# Notebook: nanobody mutations against a phage tail assembly protein

The target is a phage tail assembly protein from Enterobacteriaceae, and the sequence shown may be one domain of it. The binder is a nanobody, a single antibody domain that reaches its target mainly through three loops, CDR1 to CDR3. All structures and outcomes here are computed, not measured: binding effects are estimated by scoring interfaces that a model builds.

Target sequence: MNKENVVTLDKPVVRGEQIIDQVTLMKPTAGTLRGVSLAAVANAEVDALIKVLPRMTAPMLTEQELAALELPDLVALAGKVVGFLSPSSAQ

Starting binder, the first template: QVQLVESGGGVVQAGGSLRLSCAASGSSFSILQDAWYRQAPGNVRRLVAAINLVDGDINYEDSVRGRFTISRDNAENTVSLQMNSLKPEDTAIYYCNVQYQDRWLGPIGSSWGQGTQVTVSS

Co-folded model of the target and the binder:
Amino acid sequence: MNKENVVTLDKPVVRGEQIIDQVTLMKPTAGTLRGVSLAAVANAEVDALIKVLPRMTAPMLTEQELAALELPDLVALAGKVVGFLSPSSAQ
Amino acid sequence: QVQLVESGGGVVQAGGSLRLSCAASGSSFSILQDAWYRQAPGNVRRLVAAINLVDGDINYEDSVRGRFTISRDNAENTVSLQMNSLKPEDTAIYYCNVQYQDRWLGPIGSSWGQGTQVTVSS
């Protein structure tokens, strides 16, 4: 079932014996973006995404894990992040 | 590894309250994120609430905001979910989940509880 805030990873993140194949994107506040350029997030810049996504994911993904994602999975996460910047996504 | 034991589920009338608890045990670890998920029949498991312990941020699914409160007892290494104003739509198996790190700067781990049933009758 596709909820707007859930991403299924094509290549799951593996932590020893644990597998993370679905990640929920939590709604950010301004505090979530502190220390990161809003414009960089809005433009889906990779460095900005890697910095904010640990604050917005459950299960929490680390910067190291995010840097190792295959590009389709990163793009899926980026789409959710950028989507939160639109007022219509709140509906 | 961190092992989780959930408790506090049960059957309650609509409008009632329940408190779920999840106790974490294991050798030397630090919790990075506590979370509660739920899974209704025929649906996927979905996030209900989370605490990011690195920065202290707390997040809720929109449908439970204002009714549910996630909290943590650091001395008991226990996360709780206080569920007030319960609705039949809240009926699900509730799972606790933690992301943790060995105090030796080891790899980050993830653990799930066994699940506890919550049933809200109308």

Residues are numbered sequentially along each chain as shown, not by an antibody scheme.

## The site and the first template

The target site joins strand residues (R15, Q18, I20, T24) to a loop running from T57 to T62, with M26, R34 and the helix residues P54 and R55 alongside. It mixes positive arginines with greasy methionines and prolines, and some of its backbone is open to hydrogen bonding.

In the starting model, binder L32 in CDR1 sits against target M60, and the side chain of neighboring Q33 hydrogen-bonds to the backbone of T57 and M60. Framework L47 covers T24, M26 and A58. In CDR2, N52 bonds to the backbone of R55 and N59 rests on M26. In CDR3, Q99 bonds to R15 and lies on P59, I108 contacts R15 and T62, and S110 touches Q18.

## V54E

The V54E mutant is a far weaker predicted hit than the template. V54 sits in CDR2 and has no lasting contact with the target. With glutamate there, the model no longer settles on a reliable placement for the binder. The contacts do not explain so large a loss. The template stays as it is.

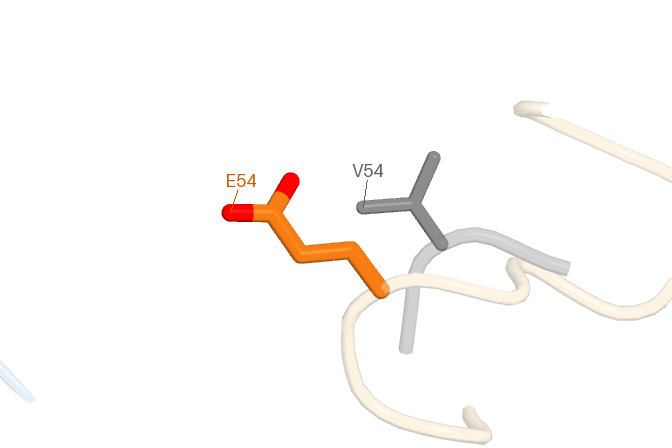
Close-up of V54E, with the old side chain in gray and the new one in orange; no target residue is close enough to be drawn. Throughout, dashed lines are the polar contacts of just the one model drawn; the description keeps to bonds found in a majority of the models.

## Q99R/G109R

The Q99R/G109R mutant shows much reduced predicted binding. Both positions are in CDR3. Q99 bonds to target R15 and lies on P59, while G109 only grazes R15. The mutant's placement is unreliable, so no new contacts can be read. A plausible reason is charge: two added arginines face a target arginine, and like charges repel. The mutations come together, so neither can be blamed alone. The template is unchanged.

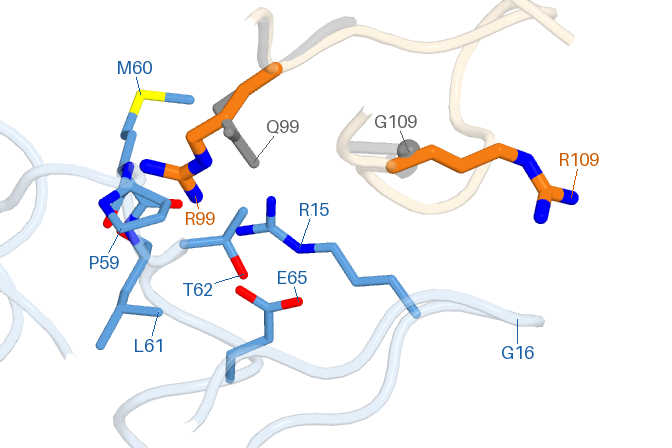
Close-up of Q99R/G109R laid onto the template's pose, with target residues R15, G16, P59, M60, L61, T62 and E65.

## S110G

With S110G in place, the binder is predicted to bind the target more tightly. S110, in CDR3, rests on target Q18. Glycine has no side chain and leaves only a glancing contact there, yet nearby Q99 gains a hydrogen bond to Q18 while keeping its bond to R15. Perhaps the smaller residue leaves Q99 more room. S110G joins the template.

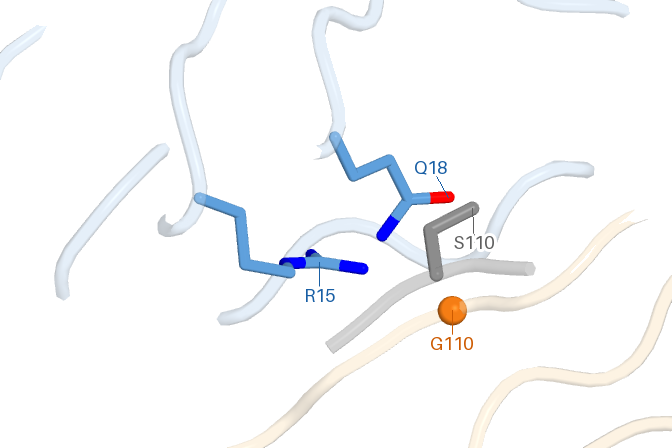
Close-up of S110G, with target residues R15 and Q18.

## P107Q/I108L

The P107Q/I108L mutant is a stronger predicted hit than the template. Position 107, in CDR3, has no lasting target contact with either proline or glutamine. Next to it, I108 lies on target R15, and L108 covers both R15 and T62. Leucine keeps the greasy character of isoleucine in a different shape, which may suit this spot, but the pair is not separated and P107Q could also contribute. Both mutations enter the template.

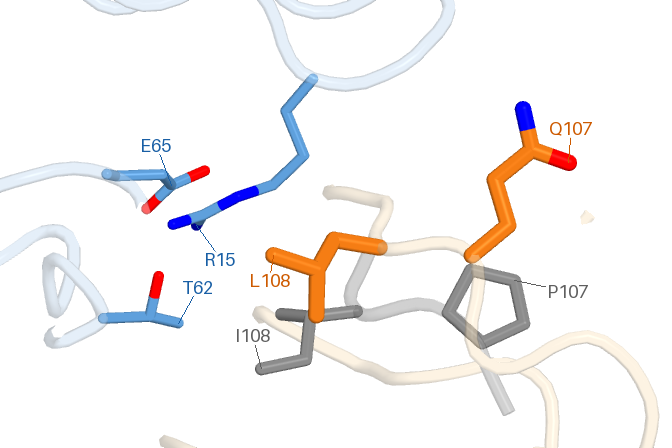
Close-up of P107Q/I108L, with target residues R15, T62 and E65.

## L32W

The L32W mutant shows much reduced predicted binding. L32, in CDR1, lies against target M60. Tryptophan is also greasy, but the model finds no dependable placement for the mutant. Size is the likeliest problem: the large ring system may not fit where leucine does. The template keeps L32.

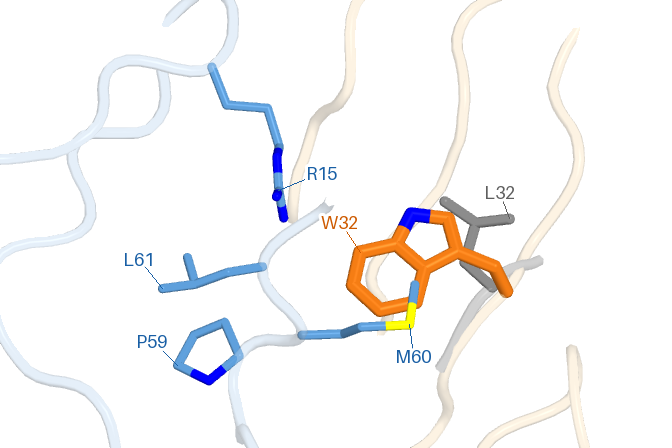
Close-up of L32W laid onto the template's pose, with target residues R15, P59, M60 and L61.

## Q33W/Q99S

With Q33W/Q99S in place, the binder is predicted to bind the target far more loosely. In CDR1, the Q33 side chain bonds to the backbone of T57 and M60 and covers A58 and M60. In CDR3, Q99 bonds to R15 and Q18 and lies on P59. The mutant has no trustworthy pose. Tryptophan is much bulkier than glutamine and serine much shorter, so either change could disturb these contacts, and the result does not say which does. The template is kept.

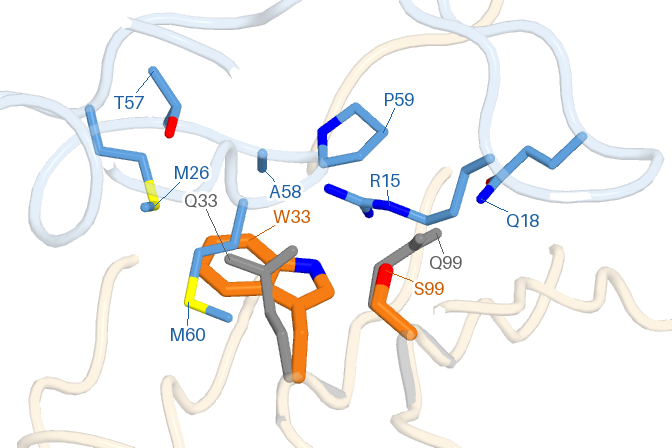
Close-up of Q33W/Q99S laid onto the template's pose, with target residues R15, Q18, M26, T57, A58, P59 and M60.

## Q99D/G109K

The Q99D/G109K mutant is a far weaker predicted hit than the template, although its pose holds. D99 forms a salt bridge with target R15, touches P59 and M60, and bonds to the backbone of M60. K109 only grazes R15 and Q18, as G109 does. The backbone of G110 now bonds to Q18, but the bond from Q99 to Q18 is gone, and Q33 loses its contact with A58 and its bond to the backbone of M60. The new salt bridge apparently does not repay these losses, and lysine brings a positive charge near R15. The two effects cannot be separated. The template stands.

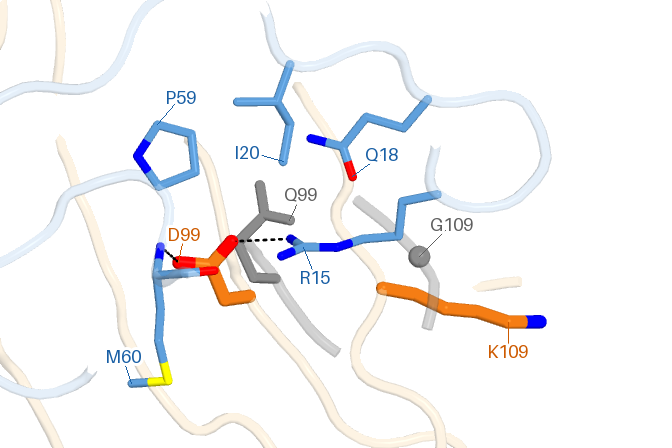
Close-up of Q99D/G109K, with target residues R15, Q18, I20, P59 and M60.

## L108S/G110N

The L108S/G110N mutant shows much reduced predicted binding. L108 covers target R15 and T62, and G110 lightly meets Q18. With both CDR3 residues changed, the binder's placement becomes uncertain. Serine is small and polar, so it probably cannot replace leucine's greasy surface, while asparagine puts a side chain back at position 110. Either could be at fault. The template does not change.

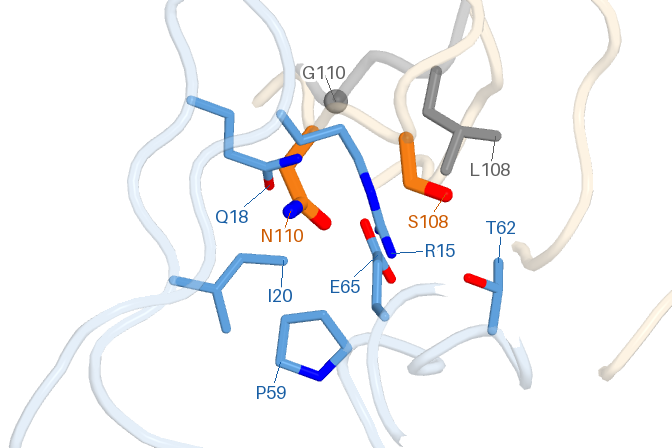
Close-up of L108S/G110N laid onto the template's pose, with target residues R15, Q18, I20, P59, T62 and E65.

## N59E

With N59E in place, the binder is predicted to bind the target far more loosely. N59, in CDR2, rests on target M26. Glutamate is longer and negatively charged, and the model cannot place the mutant with confidence. The extra length, or a charge beside a greasy methionine, may be the cause. N59 stays in the template.

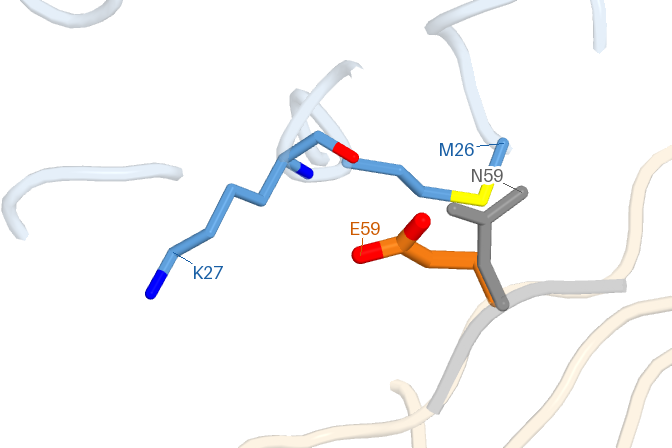
Close-up of N59E laid onto the template's pose, with target residues M26 and K27.

## L32M/L53A

The L32M/L53A mutant is a stronger predicted hit than the template. In CDR1, M32 keeps the contact with target M60 that L32 makes. In CDR2, position 53 has no lasting contact before or after. Q33 also gains a contact with P59. Methionine is greasy, slim and flexible, which may suit a spot beside another methionine, but L53A could share the credit. Both mutations are carried forward.

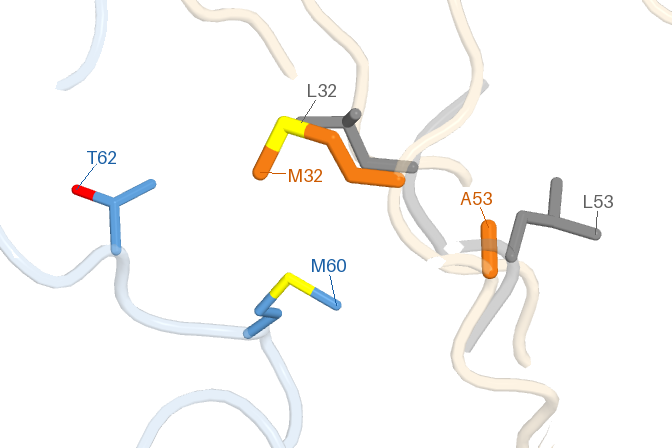
Close-up of L32M/L53A, with target residues M60 and T62.

## D55G

The D55G mutant shows improved predicted binding. D55, in CDR2, barely meets target R55, and G55 barely meets R34. The larger changes are nearby: D57 forms a salt bridge with R34 and lies on R55, and A50 reaches M26, while Q33 loses its contact with P59. Losing a negative charge near arginines might look harmful, but the smaller glycine may let D57 take up that role. D55G becomes part of the template.

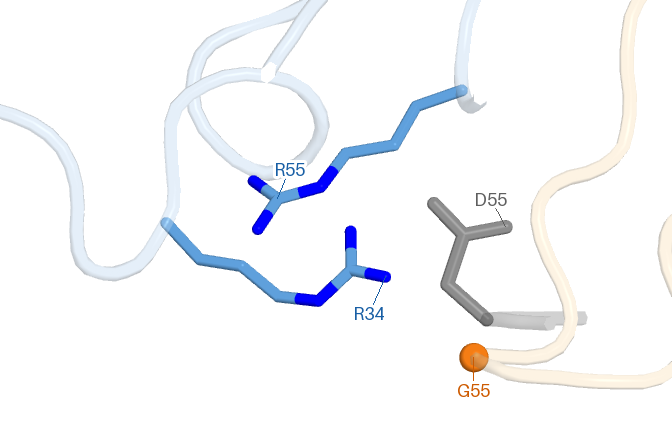
Close-up of D55G, with target residues R34 and R55.

## Q33N/N59F

With Q33N/N59F in place, the binder is predicted to bind the target far more loosely. Q33 bonds to the backbone of T57 and M60. In this template N59 not only touches M26 but also bonds to the backbone of R55. The mutant yields no reliable pose. Asparagine is shorter than glutamine and may not reach as far; phenylalanine is bulkier than asparagine and has no polar group to replace its bond. The share of each is unknown. The template remains.

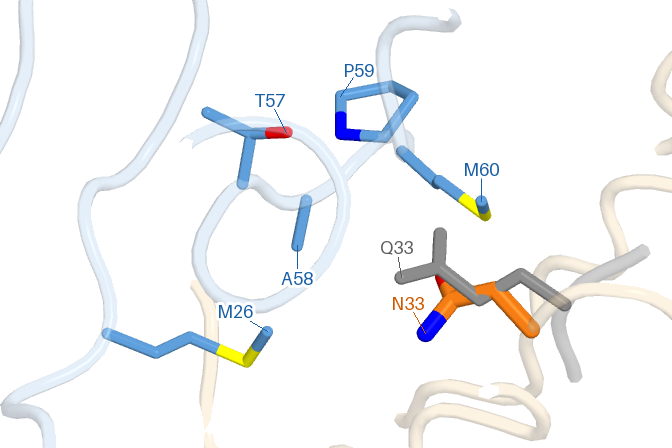
Close-up of Q33N from the Q33N/N59F mutant, with target residues M26, T57, A58, P59 and M60.

## Q33R/L108F

The Q33R/L108F mutant is a far weaker predicted hit than the template. Q33 holds the T57 to M60 loop, and L108 lies on target R15. Once again the model gives no firm placement. Arginine is longer than glutamine and charged, and phenylalanine is larger than leucine, so a poor fit at either position is possible. The template is retained.

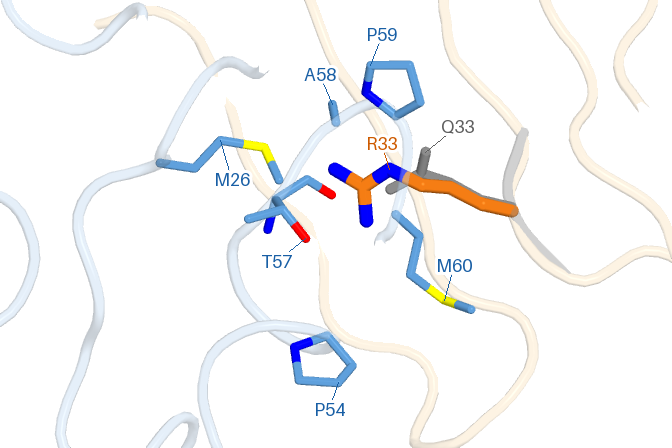
Close-up of Q33R from the Q33R/L108F mutant, laid onto the template's pose, with target residues M26, P54, T57, A58, P59 and M60.

## Q99D/G109Y

The Q99D/G109Y mutant shows much reduced predicted binding. D99 again pairs with target R15 and bonds to the backbone of M60, and L108 gains contacts with M60 and T62. Y109 adds little, still only grazing R15 and Q18. Against that, Q99's bond to Q18, Q33's bond to the backbone of M60, A50's contact with M26 and D57's salt bridge with R34 all disappear. Aspartate is shorter than glutamine, so it may serve R15 at the expense of other contacts, though Y109 may also do harm. The template holds.

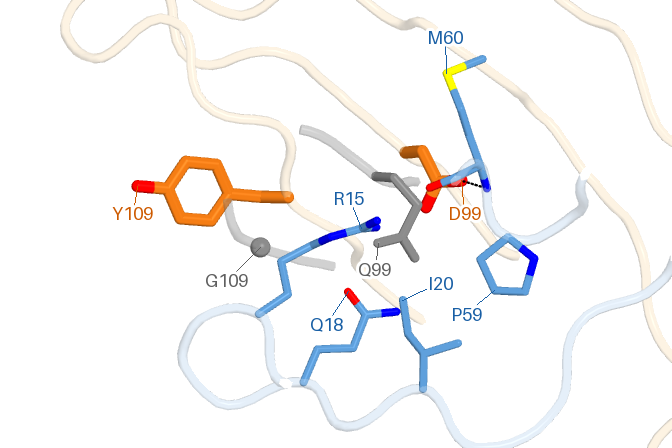
Close-up of Q99D/G109Y, with target residues R15, Q18, I20, P59 and M60.

## G109K

With G109K in place, the binder is predicted to bind the target more loosely, a plain loss rather than a large one. This mutant tests lysine at position 109 by itself. Its listed contacts match those of glycine: a light touch on target R15 and Q18. Like charge near R15 is a reasonable explanation. G109 stays.

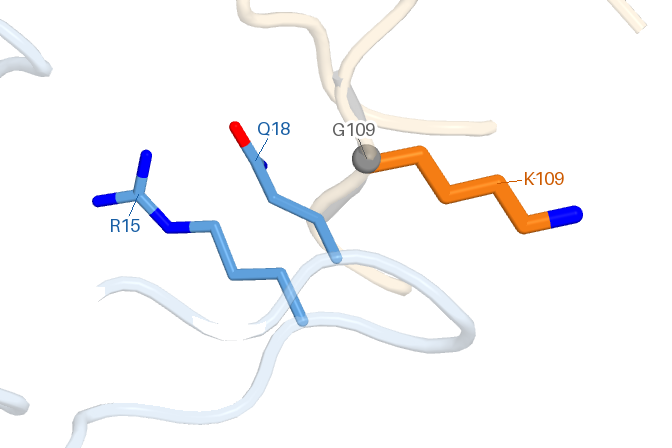
Close-up of G109K, with target residues R15 and Q18.

## G110M

The G110M mutant is a weaker predicted hit than the template. M110 makes more contact than glycine, covering target Q18 and P59 while its backbone bonds to Q18, and framework R46 reaches M1. However, Q99 loses its bond to Q18. The added bulk may crowd Q99, which would fit the gain seen with S110G. The template keeps G110.

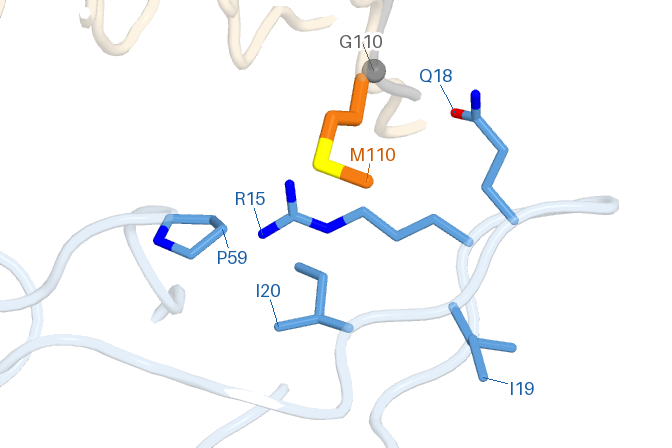
Close-up of G110M, with target residues R15, Q18, I19, I20 and P59.

## D57I/G109K

The D57I/G109K mutant shows much reduced predicted binding. I57, in CDR2, still lies on target R55, but an uncharged side chain cannot keep D57's salt bridge with R34. K109 grazes R15 and Q18 as before. G109K alone costs less on this same template, so D57I probably adds to the loss. The template is final as it stands.

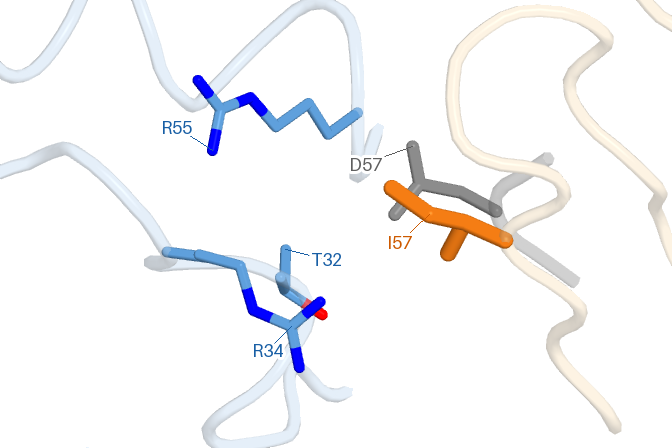
Close-up of D57I from the D57I/G109K mutant, with target residues T32, R34 and R55.

## The final template

The best design carries L32M, L53A, D55G, P107Q, I108L and S110G, and is predicted to bind far better than the starting binder. The model is confident of its interface, but whether it binds in reality is unknown.

Final binder: QVQLVESGGGVVQAGGSLRLSCAASGSSFSIMQDAWYRQAPGNVRRLVAAINAVGGDINYEDSVRGRFTISRDNAENTVSLQMNSLKPEDTAIYYCNVQYQDRWLGQLGGSWGQGTQVTVSS

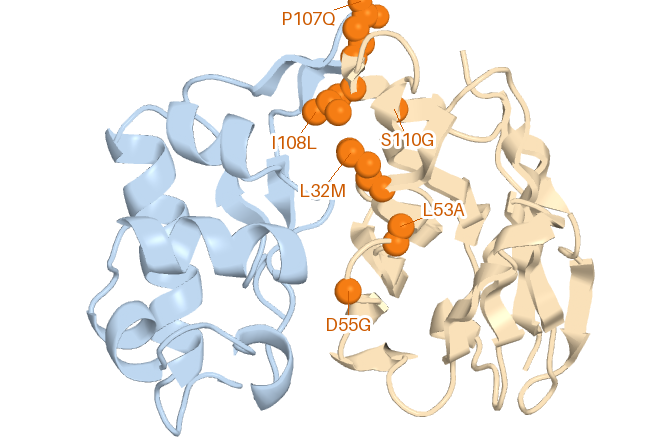
The whole final complex, with the target in pale blue, the binder in pale orange and the side chains that differ from the start as orange spheres.

## What this target wants from a binder

Around target M60, the predictions favor a slim, greasy side chain at position 32: leucine works, methionine comes with a gain shared with L53A, and tryptophan fails. At position 33 they favor glutamine, whose side chain holds the backbone of T57 and M60. Tryptophan, asparagine and arginine all accompany large losses there, though always with a second mutation.

Along the M26 to R55 side, L47 and A50 supply greasy contact and N52 bonds to backbone, but none of these is tested. N59 is best left alone: glutamate fails by itself, and phenylalanine fails in a pair. A negative charge at position 57 suits R34, while glycine is favored over aspartate at 55. V54 should not become glutamate, even though the contacts give no reason.

At R15 and Q18, the predictions favor glutamine at 99, which can bond to both. Aspartate gains a salt bridge with R15, yet both mutants that carry it do far worse. Position 108 favors leucine, with serine and phenylalanine doubtful because each is tested only in a pair. Positions 109 and 110 favor glycine: lysine at 109 and methionine at 110 each weaken predicted binding on their own.

The broader lesson is that one attractive new contact is not enough. The predictions favor small residues where the fit is close, no added positive charge near R15, and changes that leave the hydrogen bonds of Q33 and Q99 intact.